Sixteen rounds of edits on a nanobody against a DUF3617 protein

The target is a DUF3617 domain-containing protein from Hyphomonas, and the binder is a nanobody (VHH). Residues are numbered sequentially along each chain shown.

Target sequence: MRRLVIGALCIVLTGHASGQEAITVNKGSWETTLSMVPELTMFGVRQDIDPEFEFTTECWASEEDTRLDVDTIGIDNCDVLDSRGSDNHLSFDLSCTMDDIELVGDALIVVAPDRNSLQGSMIIEGEAESVSIRMIGLFSGHKTGACTG

Starting nanobody, the first baseline: QVQLVESGGGLVQPGGSLRLSCAASGFTPGIKIMAWFRQAPGKEREGVSWLNIDSGSTTYVDSVKDRFTISRHNANNTVYLQMNMLKPEDTAIYYCAAVNFNPRSSDWSFRYYWGQGTQVTVSS

Backbone model:
Amino acid sequence: MRRLVIGALCIVLTGHASGQEAITVNKGSWETTLSMVPELTMFGVRQDIDPEFEFTTECWASEEDTRLDVDTIGIDNCDVLDSRGSDNHLSFDLSCTMDDIELVGDALIVVAPDRNSLQGSMIIEGEAESVSIRMIGLFSGHKTGACTG
Amino acid sequence: QVQLVESGGGLVQPGGSLRLSCAASGFTPGIKIMAWFRQAPGKEREGVSWLNIDSGSTTYVDSVKDRFTISRHNANNTVYLQMNMLKPEDTAIYYCAAVNFNPRSSDWSFRYYWGQGTQVTVSS
Repeated sequence: MRRLVIGALCIVLTGHASGQEAITVNKGSWETTLSMVPELTMFGVRQDIDPEFEFTTECWASEEDTRLDVDTIGIDNCDVLDSRGSDNHLSFDLSCTMDDIELVGDALIVVAPDRNSLQGSMIIEGEAESVSIRMIGLFSGHKTGACTG
Repeated sequence: QVQLVESGGGLVQPGGSLRLSCAASGFTPGIKIMAWFRQAPGKEREGVSWLNIDSGSTTYVDSVKDRFTISRHNANNTVYLQMNMLKPEDTAIYYCAAVNFNPRSSDWSFRYYWGQGTQVTVSS
């Protein structure tokens, strides 16, 4: 995952209002689910495209693994912009590229009070000539126990 | 590599029928749609019909609805376009296309793969 840090703009603007722009979760073994739901229209005709689902199990054992902020958010093909939030939620704007199509939108991630689960969503959309794409992403994760190994 | 080979074009009188075939190979998991496009003389390429590879769902532009049928043979990667009640305005080069649309988080892409085209001429 390549990290795109717009932090040079944020660092250069060092006077931006302080709020907590990071969320943290507890260390351990996590199960995550990502659902990507596309809406594709070609020449004015809607195409039914099945959602894609990704299930992972990961060991989040370090502070880097458990901290999510504008400097550590890595979304392939996207620039993360204008982040805002607190210690329990993070929202941000997205500017993404899918080959020759620019998609823009926003995302939100919320962590549970006990920091053992999180949920997130994103909506981005774009169009090029006779194609329109809208992507709705849903993310969830929960801690299942201690890391093994 | 994705490879698409069209056949079945030709000259036909108005009201006639033709069946186009597209033999496809080299698919990747991101190929979600097989489609037919056409380009009439002096005009831009336009979509005609789409088939969802996973569900079998089909869609059509209004101008060909009820006259054209897109289908595929389940045992091979051959996609057909049955064209009935042909009109002079259906005259065009017809292209088979495969549409790569990969919404996975690590490999976002939207891309066409094209065949070489086959000429359909509707003339009395």

Every structure and every binding outcome below is a computer prediction; none has been measured in the lab.

What happens if a small polar residue in the CDR3 loop becomes long and positively charged? The first trial makes the edit S109->R. In the baseline, S109 sits at the edge of the contact, lightly touching the target's M98 and D99. The edit is predicted to destabilize the complex, so the baseline stays as it is. R109 still only grazes M98 and D99, so its positive charge gains no firm pairing with the acidic D99. Elsewhere, the binder's T59 loses its H-bond to Q47, R104 its packing on E52, and S105 an H-bond to E54. Those losses probably matter more than the new side chain.

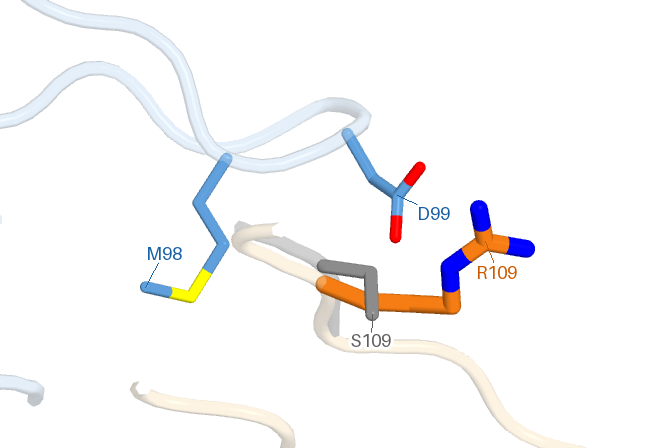
Close-up of S109->R, with the old side chain in gray, the new one in orange and the target's M98 and D99 in blue. Each close-up shows one of several predicted models, with close polar atoms joined by dashes; the text counts only contacts that most of the models share.

Does the exact size of the nonpolar side chain at position 33 matter? This trial makes the edit I33->V, which trims a single carbon from a CDR1 residue. I33 packs on the target's Q47 and I49. The shorter side chain is predicted to destabilize the complex, and I33 is kept. V33 loses its packing on both residues and makes only light contact with L40 and M42. Valine is just as nonpolar as isoleucine, so the likely problem is reach.

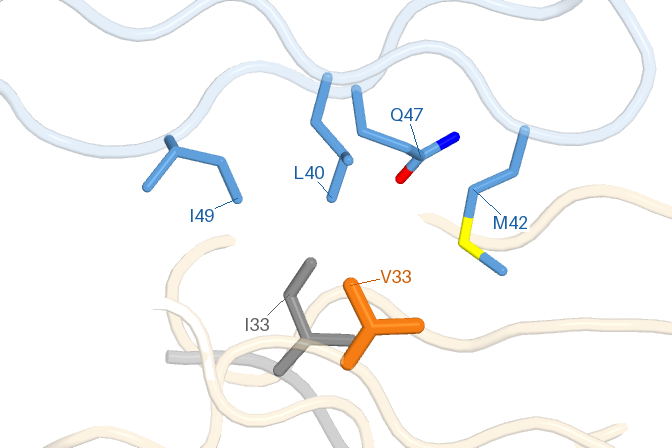
Close-up of I33->V beside the target's L40, M42, Q47 and I49.

How does the same spot take a large aromatic ring? Here the edit is I33->Y, again replacing a side chain that packs on the target's Q47 and I49. This edit, too, is predicted to destabilize the complex, and the baseline does not change. Y33 packs on L40 instead, and the neighbors shift with it. The binder's R45 gains a salt bridge with E129, and Y112 an H-bond to that residue's backbone, but W50 gives up F43 and V45 for L40, and N52 loses its H-bond to the backbone of D48. The bulkier, more polar tyrosine probably disturbs contacts that isoleucine leaves in place.

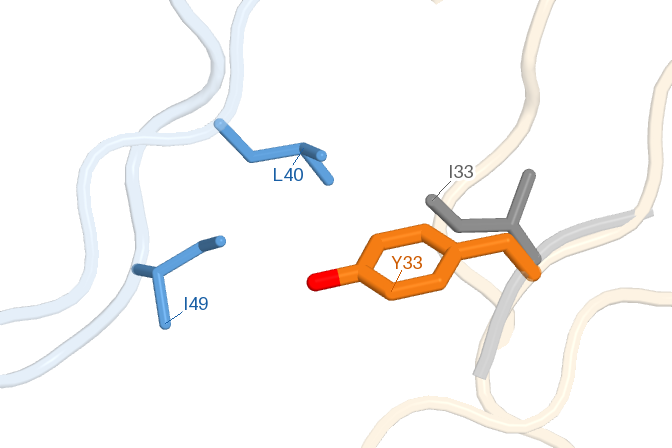
Close-up of I33->Y near the target's L40 and I49, with the old binder laid onto the new pose.

Can a slimmer side chain stand in for a tryptophan in CDR3? The edit is W108->M. W108 packs on a broad nonpolar group of target residues: M36, C78, C96, M98, M122 and I124. The swap is predicted to stabilize the complex, and M108 joins the baseline. The new side chain packs on only C96, M98 and I124, while the binder's R104 gains packing on E54. A shorter contact list does not explain a gain, but methionine is nonpolar and flexible, which may let it settle among these neighbors more easily than a rigid double ring.

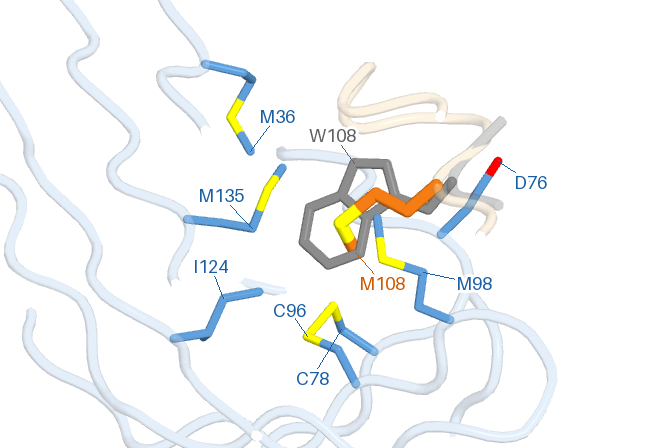
Close-up of W108->M, with the target's M36, D76, C78, C96, M98, I124 and M135.

What does the middle of CDR3 make of a proline? This trial makes the edit F101->P. F101 reaches into a nonpolar patch on the target, packing on P38, L40, I49, M98 and I133. The edit is predicted to destabilize the complex strongly, and F101 stays. The model no longer settles on a reliable arrangement of the two proteins, so any contacts of P101 cannot be read. Proline lacks the large aromatic surface of phenylalanine and also stiffens the backbone, and either could be to blame.

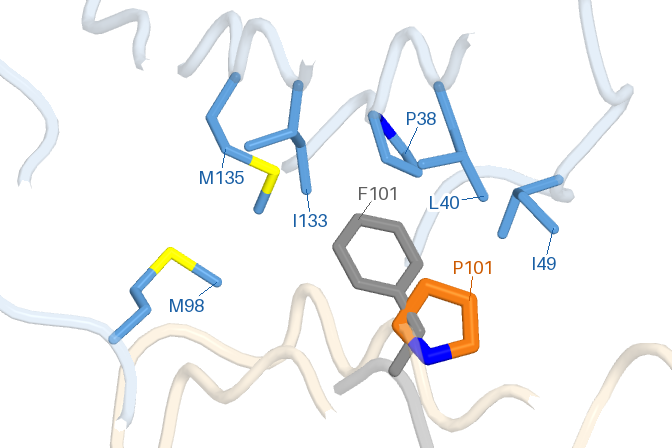
Close-up of F101->P, with the target's P38, L40, I49, M98, I133 and M135.

What if a serine in CDR3 loses its hydroxyl group? The edit is S105->A. In the current baseline S105 has only light contact with the target's L34, M36, E54 and D76. Removing the hydroxyl is predicted to stabilize the complex, and A105 is carried forward. A105 now packs on M36, and its backbone H-bonds to E54. Next to it, S106 gains an H-bond to E54, though M108 loses its packing on C96. A small nonpolar side chain probably suits the greasy side of M36 better than a polar one.

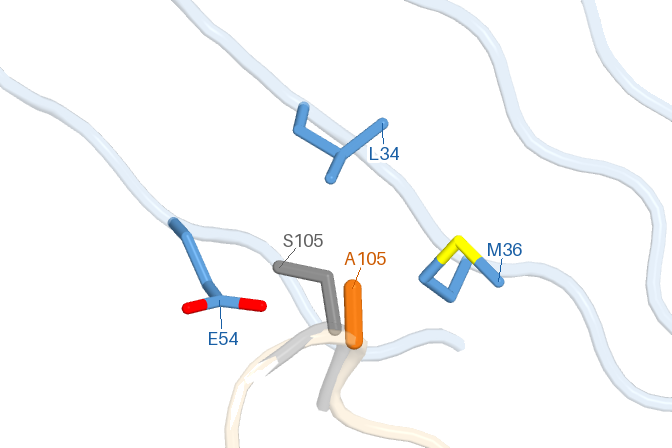
Close-up of S105->A beside the target's L34, M36 and E54.

Can four CDR3 positions change together? This trial combines V99->L, P103->Y, F110->L and R111->K. Before the edits, V99 packs on the target's M42, and P103 on P38, E52 and M135. F110 packs on L40, M98, I101, V131 and I133 with a backbone H-bond to D99, and R111 forms a salt bridge with D99. Together the edits are predicted to destabilize the complex strongly, and none is kept. Y103 gains packing on I49 and P51 and an H-bond to the backbone of D50, and L99 holds on to M42. But L110 packs only on M98, keeping its backbone H-bond, and K111 merely brushes D99. The lost aromatic surface at 110 is a plausible contributor, though the trial cannot separate the four edits.

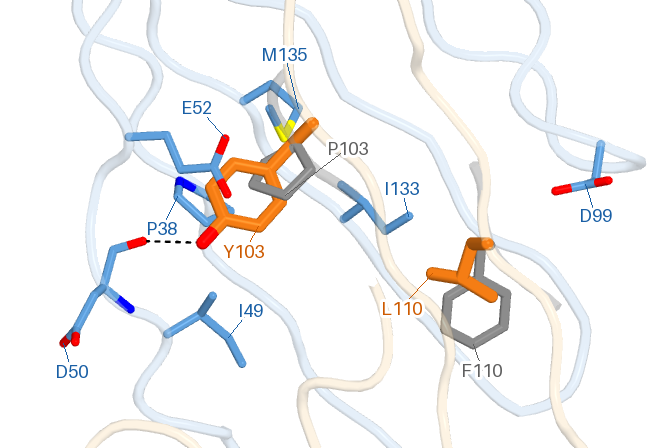
Close-up of P103->Y and F110->L, with the target's P38, I49, D50, E52, D99, I133 and M135.

Does I33->V behave differently now that the baseline carries M108 and A105? I33 still packs on the target's Q47 and I49. This time the edit is predicted to destabilize the complex strongly, and the baseline keeps I33. V33 packs on M42 and Q47 but no longer on I49. Around it, the binder's K32 loses its salt bridge with E52, E46 its packing on F43, and T59 its H-bond to Q47, while K32, F101 and Y112 each pick up a nonpolar neighbor. As before, the shorter side chain probably falls short of I49.

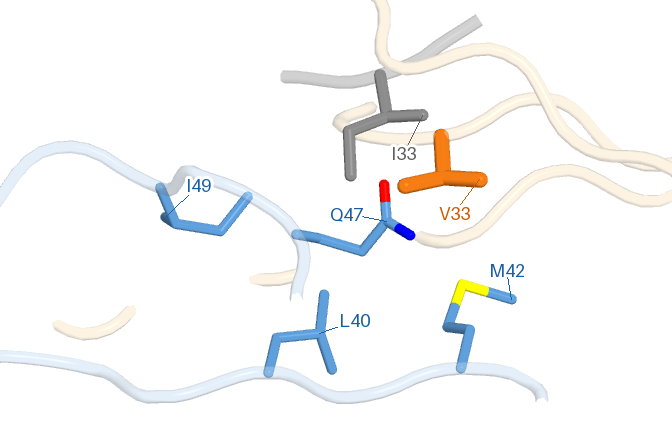
Close-up of I33->V on the updated baseline, with the target's L40, M42, Q47 and I49.

What does one extra carbon do at position 99? The edit is V99->L, made alone this time. V99, in CDR3, packs on the target's M42. Leucine here is predicted to destabilize the complex, so V99 remains. L99 leaves M42 and only grazes L40. The binder's I33 moves onto M42 and off Q47 and I49, and K32 loses its salt bridge with E52, although R45 gains one with E129 and V61 packs on F43. The larger side chain may be crowding I33 out of its place.

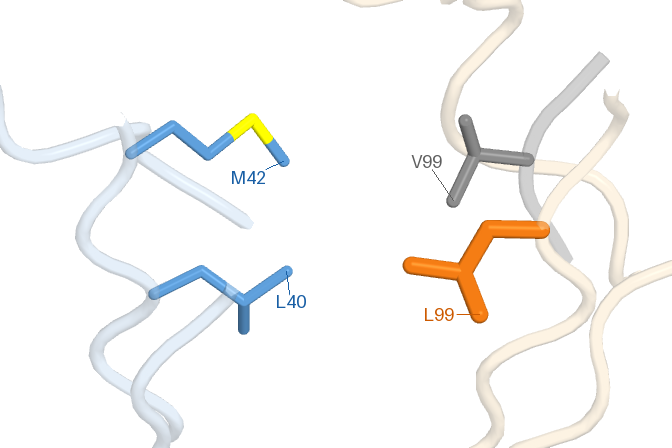
Close-up of V99->L beside the target's L40 and M42.

Can the aromatic ring at position 110 carry a hydroxyl? The edit is F110->Y. F110 packs on the target's L40, M98, I101, V131 and I133, and its backbone H-bonds to D99. The outcome is a prediction of strong destabilization, and F110 stays in the baseline. Y110 keeps the backbone H-bond and the packing on M98, I101 and V131, but loses L40 and I133. Nearby, M108 trades I124 for C96. A polar hydroxyl among mostly nonpolar neighbors is a likely cost.

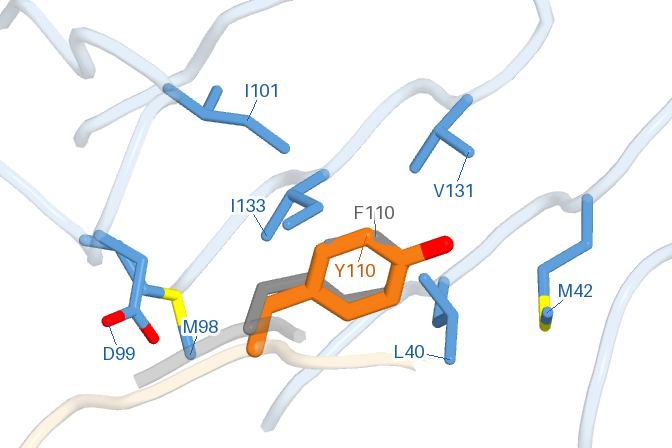
Close-up of F110->Y, with the target's L40, M42, M98, D99, I101, V131 and I133.

How does S109->R fare on the newer baseline? S109 still lies at the rim, lightly touching the target's M98 and D99. The edit is predicted to leave the stability of the complex about where it was, and the baseline keeps serine. R109 touches the same two residues just as lightly, and the one loss is V99's packing on M42. A side chain that hardly engages the target would be expected to matter little.

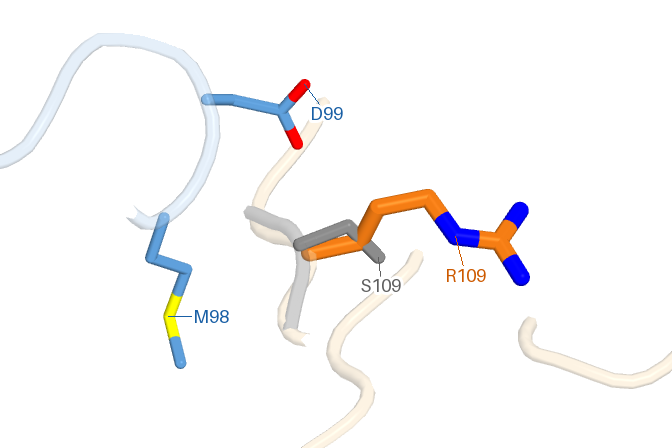
Close-up of S109->R on the updated baseline, with the target's M98 and D99.

Is the tyrosine at position 112 needed for its ring? The edit is Y112->L, near the end of CDR3, where Y112 packs on the target's M42. The complex is predicted to be about as stable as before, and the edit is not carried forward. L112 no longer packs on M42, but its backbone H-bonds to D100. The binder's F37 takes up packing on M42, F101 on M135 and M108 on C96, while K32 loses its salt bridge with E52, I33 its packing on Q47 and E46 its packing on F43. These gains and losses plausibly cancel.

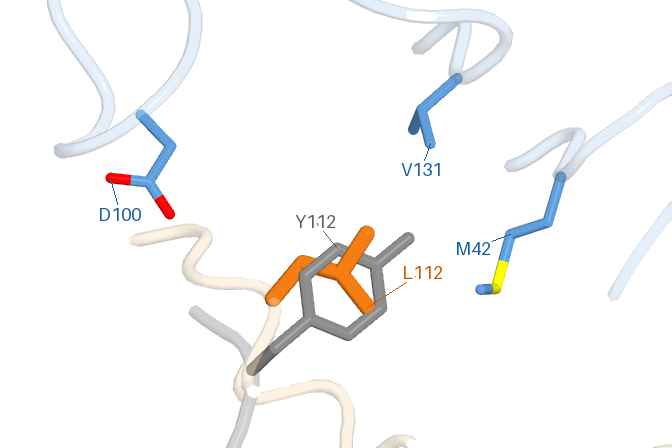
Close-up of Y112->L beside the target's M42, D100 and V131.

Can a branched nonpolar side chain replace the ring at position 101? The edit is F101->L, at the residue that packs on the target's P38, L40, I49, M98 and I133. It is predicted to destabilize the complex strongly, and F101 stays. L101 keeps P38, L40 and I133 but loses I49 and M98. K32 gives up its salt bridge with E52, and V99 its packing on M42. Leucine is nonpolar too, so what is missing is probably the size and flat surface of the aromatic ring.

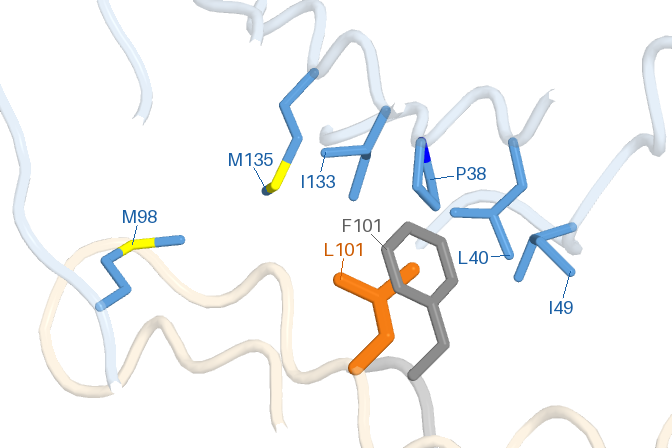
Close-up of F101->L, with the target's P38, L40, I49, M98, I133 and M135.

What happens when four edits already tried singly on this baseline are made at once? The trial combines V99->L, S109->R, F110->Y and Y112->L. The old residues touch the target as before: V99 and Y112 pack on M42, S109 grazes M98 and D99, and F110 packs on L40, M98, I101, V131 and I133 with its backbone H-bond to D99. Together the edits are predicted to stabilize the complex, and all four enter the baseline. L99 now packs on L40. Y110 keeps M98, I101, V131 and I133, adds D100, and gains a backbone-to-backbone H-bond with it. R111 forms a salt bridge with D100, and I33 and F37 pack on M42. R109 and L112 make only light contact, and K32 loses its salt bridge with E52. The edits seem to depend on one another, but the trial does not show which combination matters.

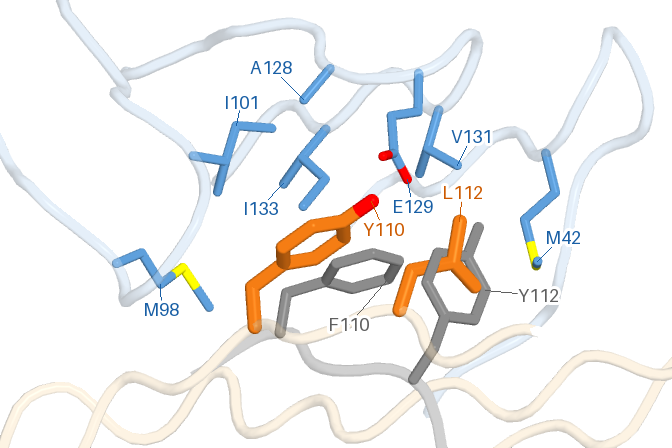
Close-up of F110->Y and Y112->L, with the target's M42, M98, I101, A128, E129, V131 and I133.

Do more aromatic and polar side chains help around this new baseline? This trial combines W50->Y and T59->N in CDR2 with P103->Y and M108->F in CDR3. W50 packs on the target's M42, V45 and Q47, T59 lightly touches V45, P103 packs on P38, E52 and M135, and M108 packs on M98. The set is predicted to destabilize the complex, and none of it is kept. Yet the edited residues mostly gain contacts. Y50 adds an H-bond to the backbone of M42, Y103 adds I49 and an H-bond to the backbone of D50, and F108 adds M36 and C78. N59 still touches only lightly. Meanwhile F101 loses I49, A105 loses M36, and S106 loses its backbone H-bond to E54. The bulkier side chains may be displacing good neighbors, but the four edits cannot be told apart.

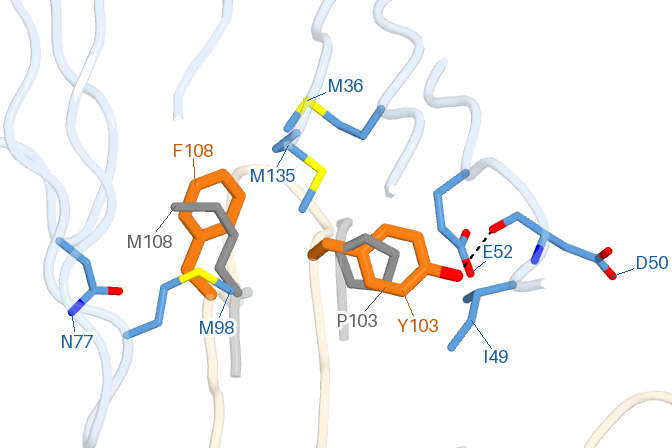
Close-up of P103->Y and M108->F, with the target's M36, I49, D50, E52, N77, M98 and M135.

How much rests on the positive charge at position 111? The edit is R111->H, replacing a CDR3 residue that forms a salt bridge with the target's D100. The stability of the complex is predicted to stay about the same, and R111 remains. H111 only brushes D100, as might be expected of a shorter side chain that is mostly uncharged at neutral pH. The salt bridge therefore seems to add little here.

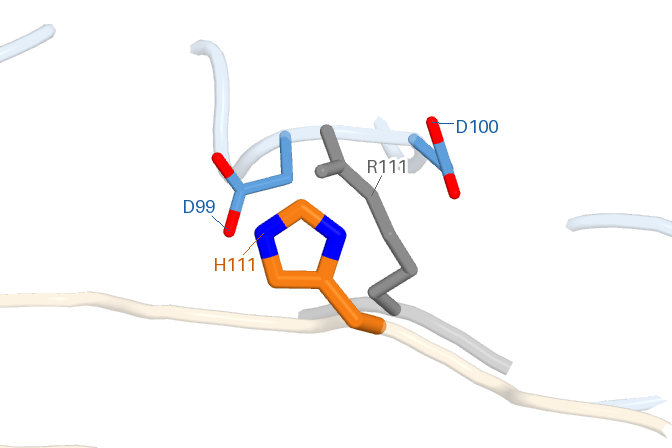
Close-up of R111->H beside the target's D99 and D100.

The best design is the one that emerged from the second four-edit combination. It differs from the start by V99->L, S105->A, W108->M, S109->R, F110->Y and Y112->L, and it is predicted to stabilize the complex strongly relative to the starting nanobody.

Final nanobody: QVQLVESGGGLVQPGGSLRLSCAASGFTPGIKIMAWFRQAPGKEREGVSWLNIDSGSTTYVDSVKDRFTISRHNANNTVYLQMNMLKPEDTAIYYCAALNFNPRASDMRYRLYWGQGTQVTVSS

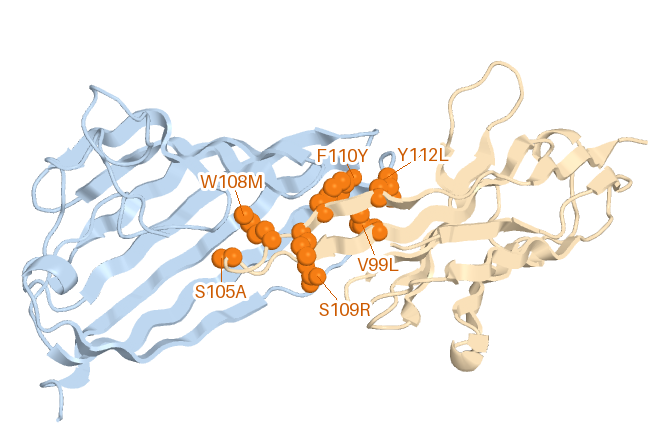
The whole final complex, with the target in pale blue, the binder in pale orange and the side chains that differ from the start as orange spheres.

What does this target want from a binder? Above all, the predictions favor a large aromatic side chain at position 101, set against the nonpolar patch of P38, L40, I49, M98 and I133. Both proline and leucine there are strongly unfavorable. Position 33 favors isoleucine, which fits beside Q47 and I49. Valine is worse on two baselines, and tyrosine is worse as well.

Position 108 favors methionine over tryptophan against M98 and its nonpolar neighbors. Phenylalanine was tried there only within a losing group, so its own effect is unknown. Position 105 favors alanine, small and nonpolar, next to L34 and M36.

Some positions depend on their surroundings. At 110, tyrosine is strongly unfavorable alone but part of the winning combination, and leucine appears only in a losing group, so an aromatic ring is the safer choice. At 99, leucine is unfavorable alone yet also belongs to the winning set. Position 112 accepts tyrosine or leucine. Position 109 makes only light contact, and arginine there ranges from unfavorable to neutral to part of the winning set, depending on the baseline.

The target also offers acidic residues. In the final model, R104 forms salt bridges with E52 and E54, S106 H-bonds to E54, and N52 H-bonds to the backbone of D48. None of these three was edited, so their importance is inferred from contacts alone. Positive or H-bonding side chains make chemical sense there, and added negative charge is best avoided. Charge is no guarantee, though, since swapping R111 for histidine changes little.

Finally, the predictions warn against counting contacts. Methionine at 108 does better with fewer, and the last four-edit group does worse despite adding several. Fit with the neighboring side chains seems to matter more, and a single edit's result may not hold once its neighbors change.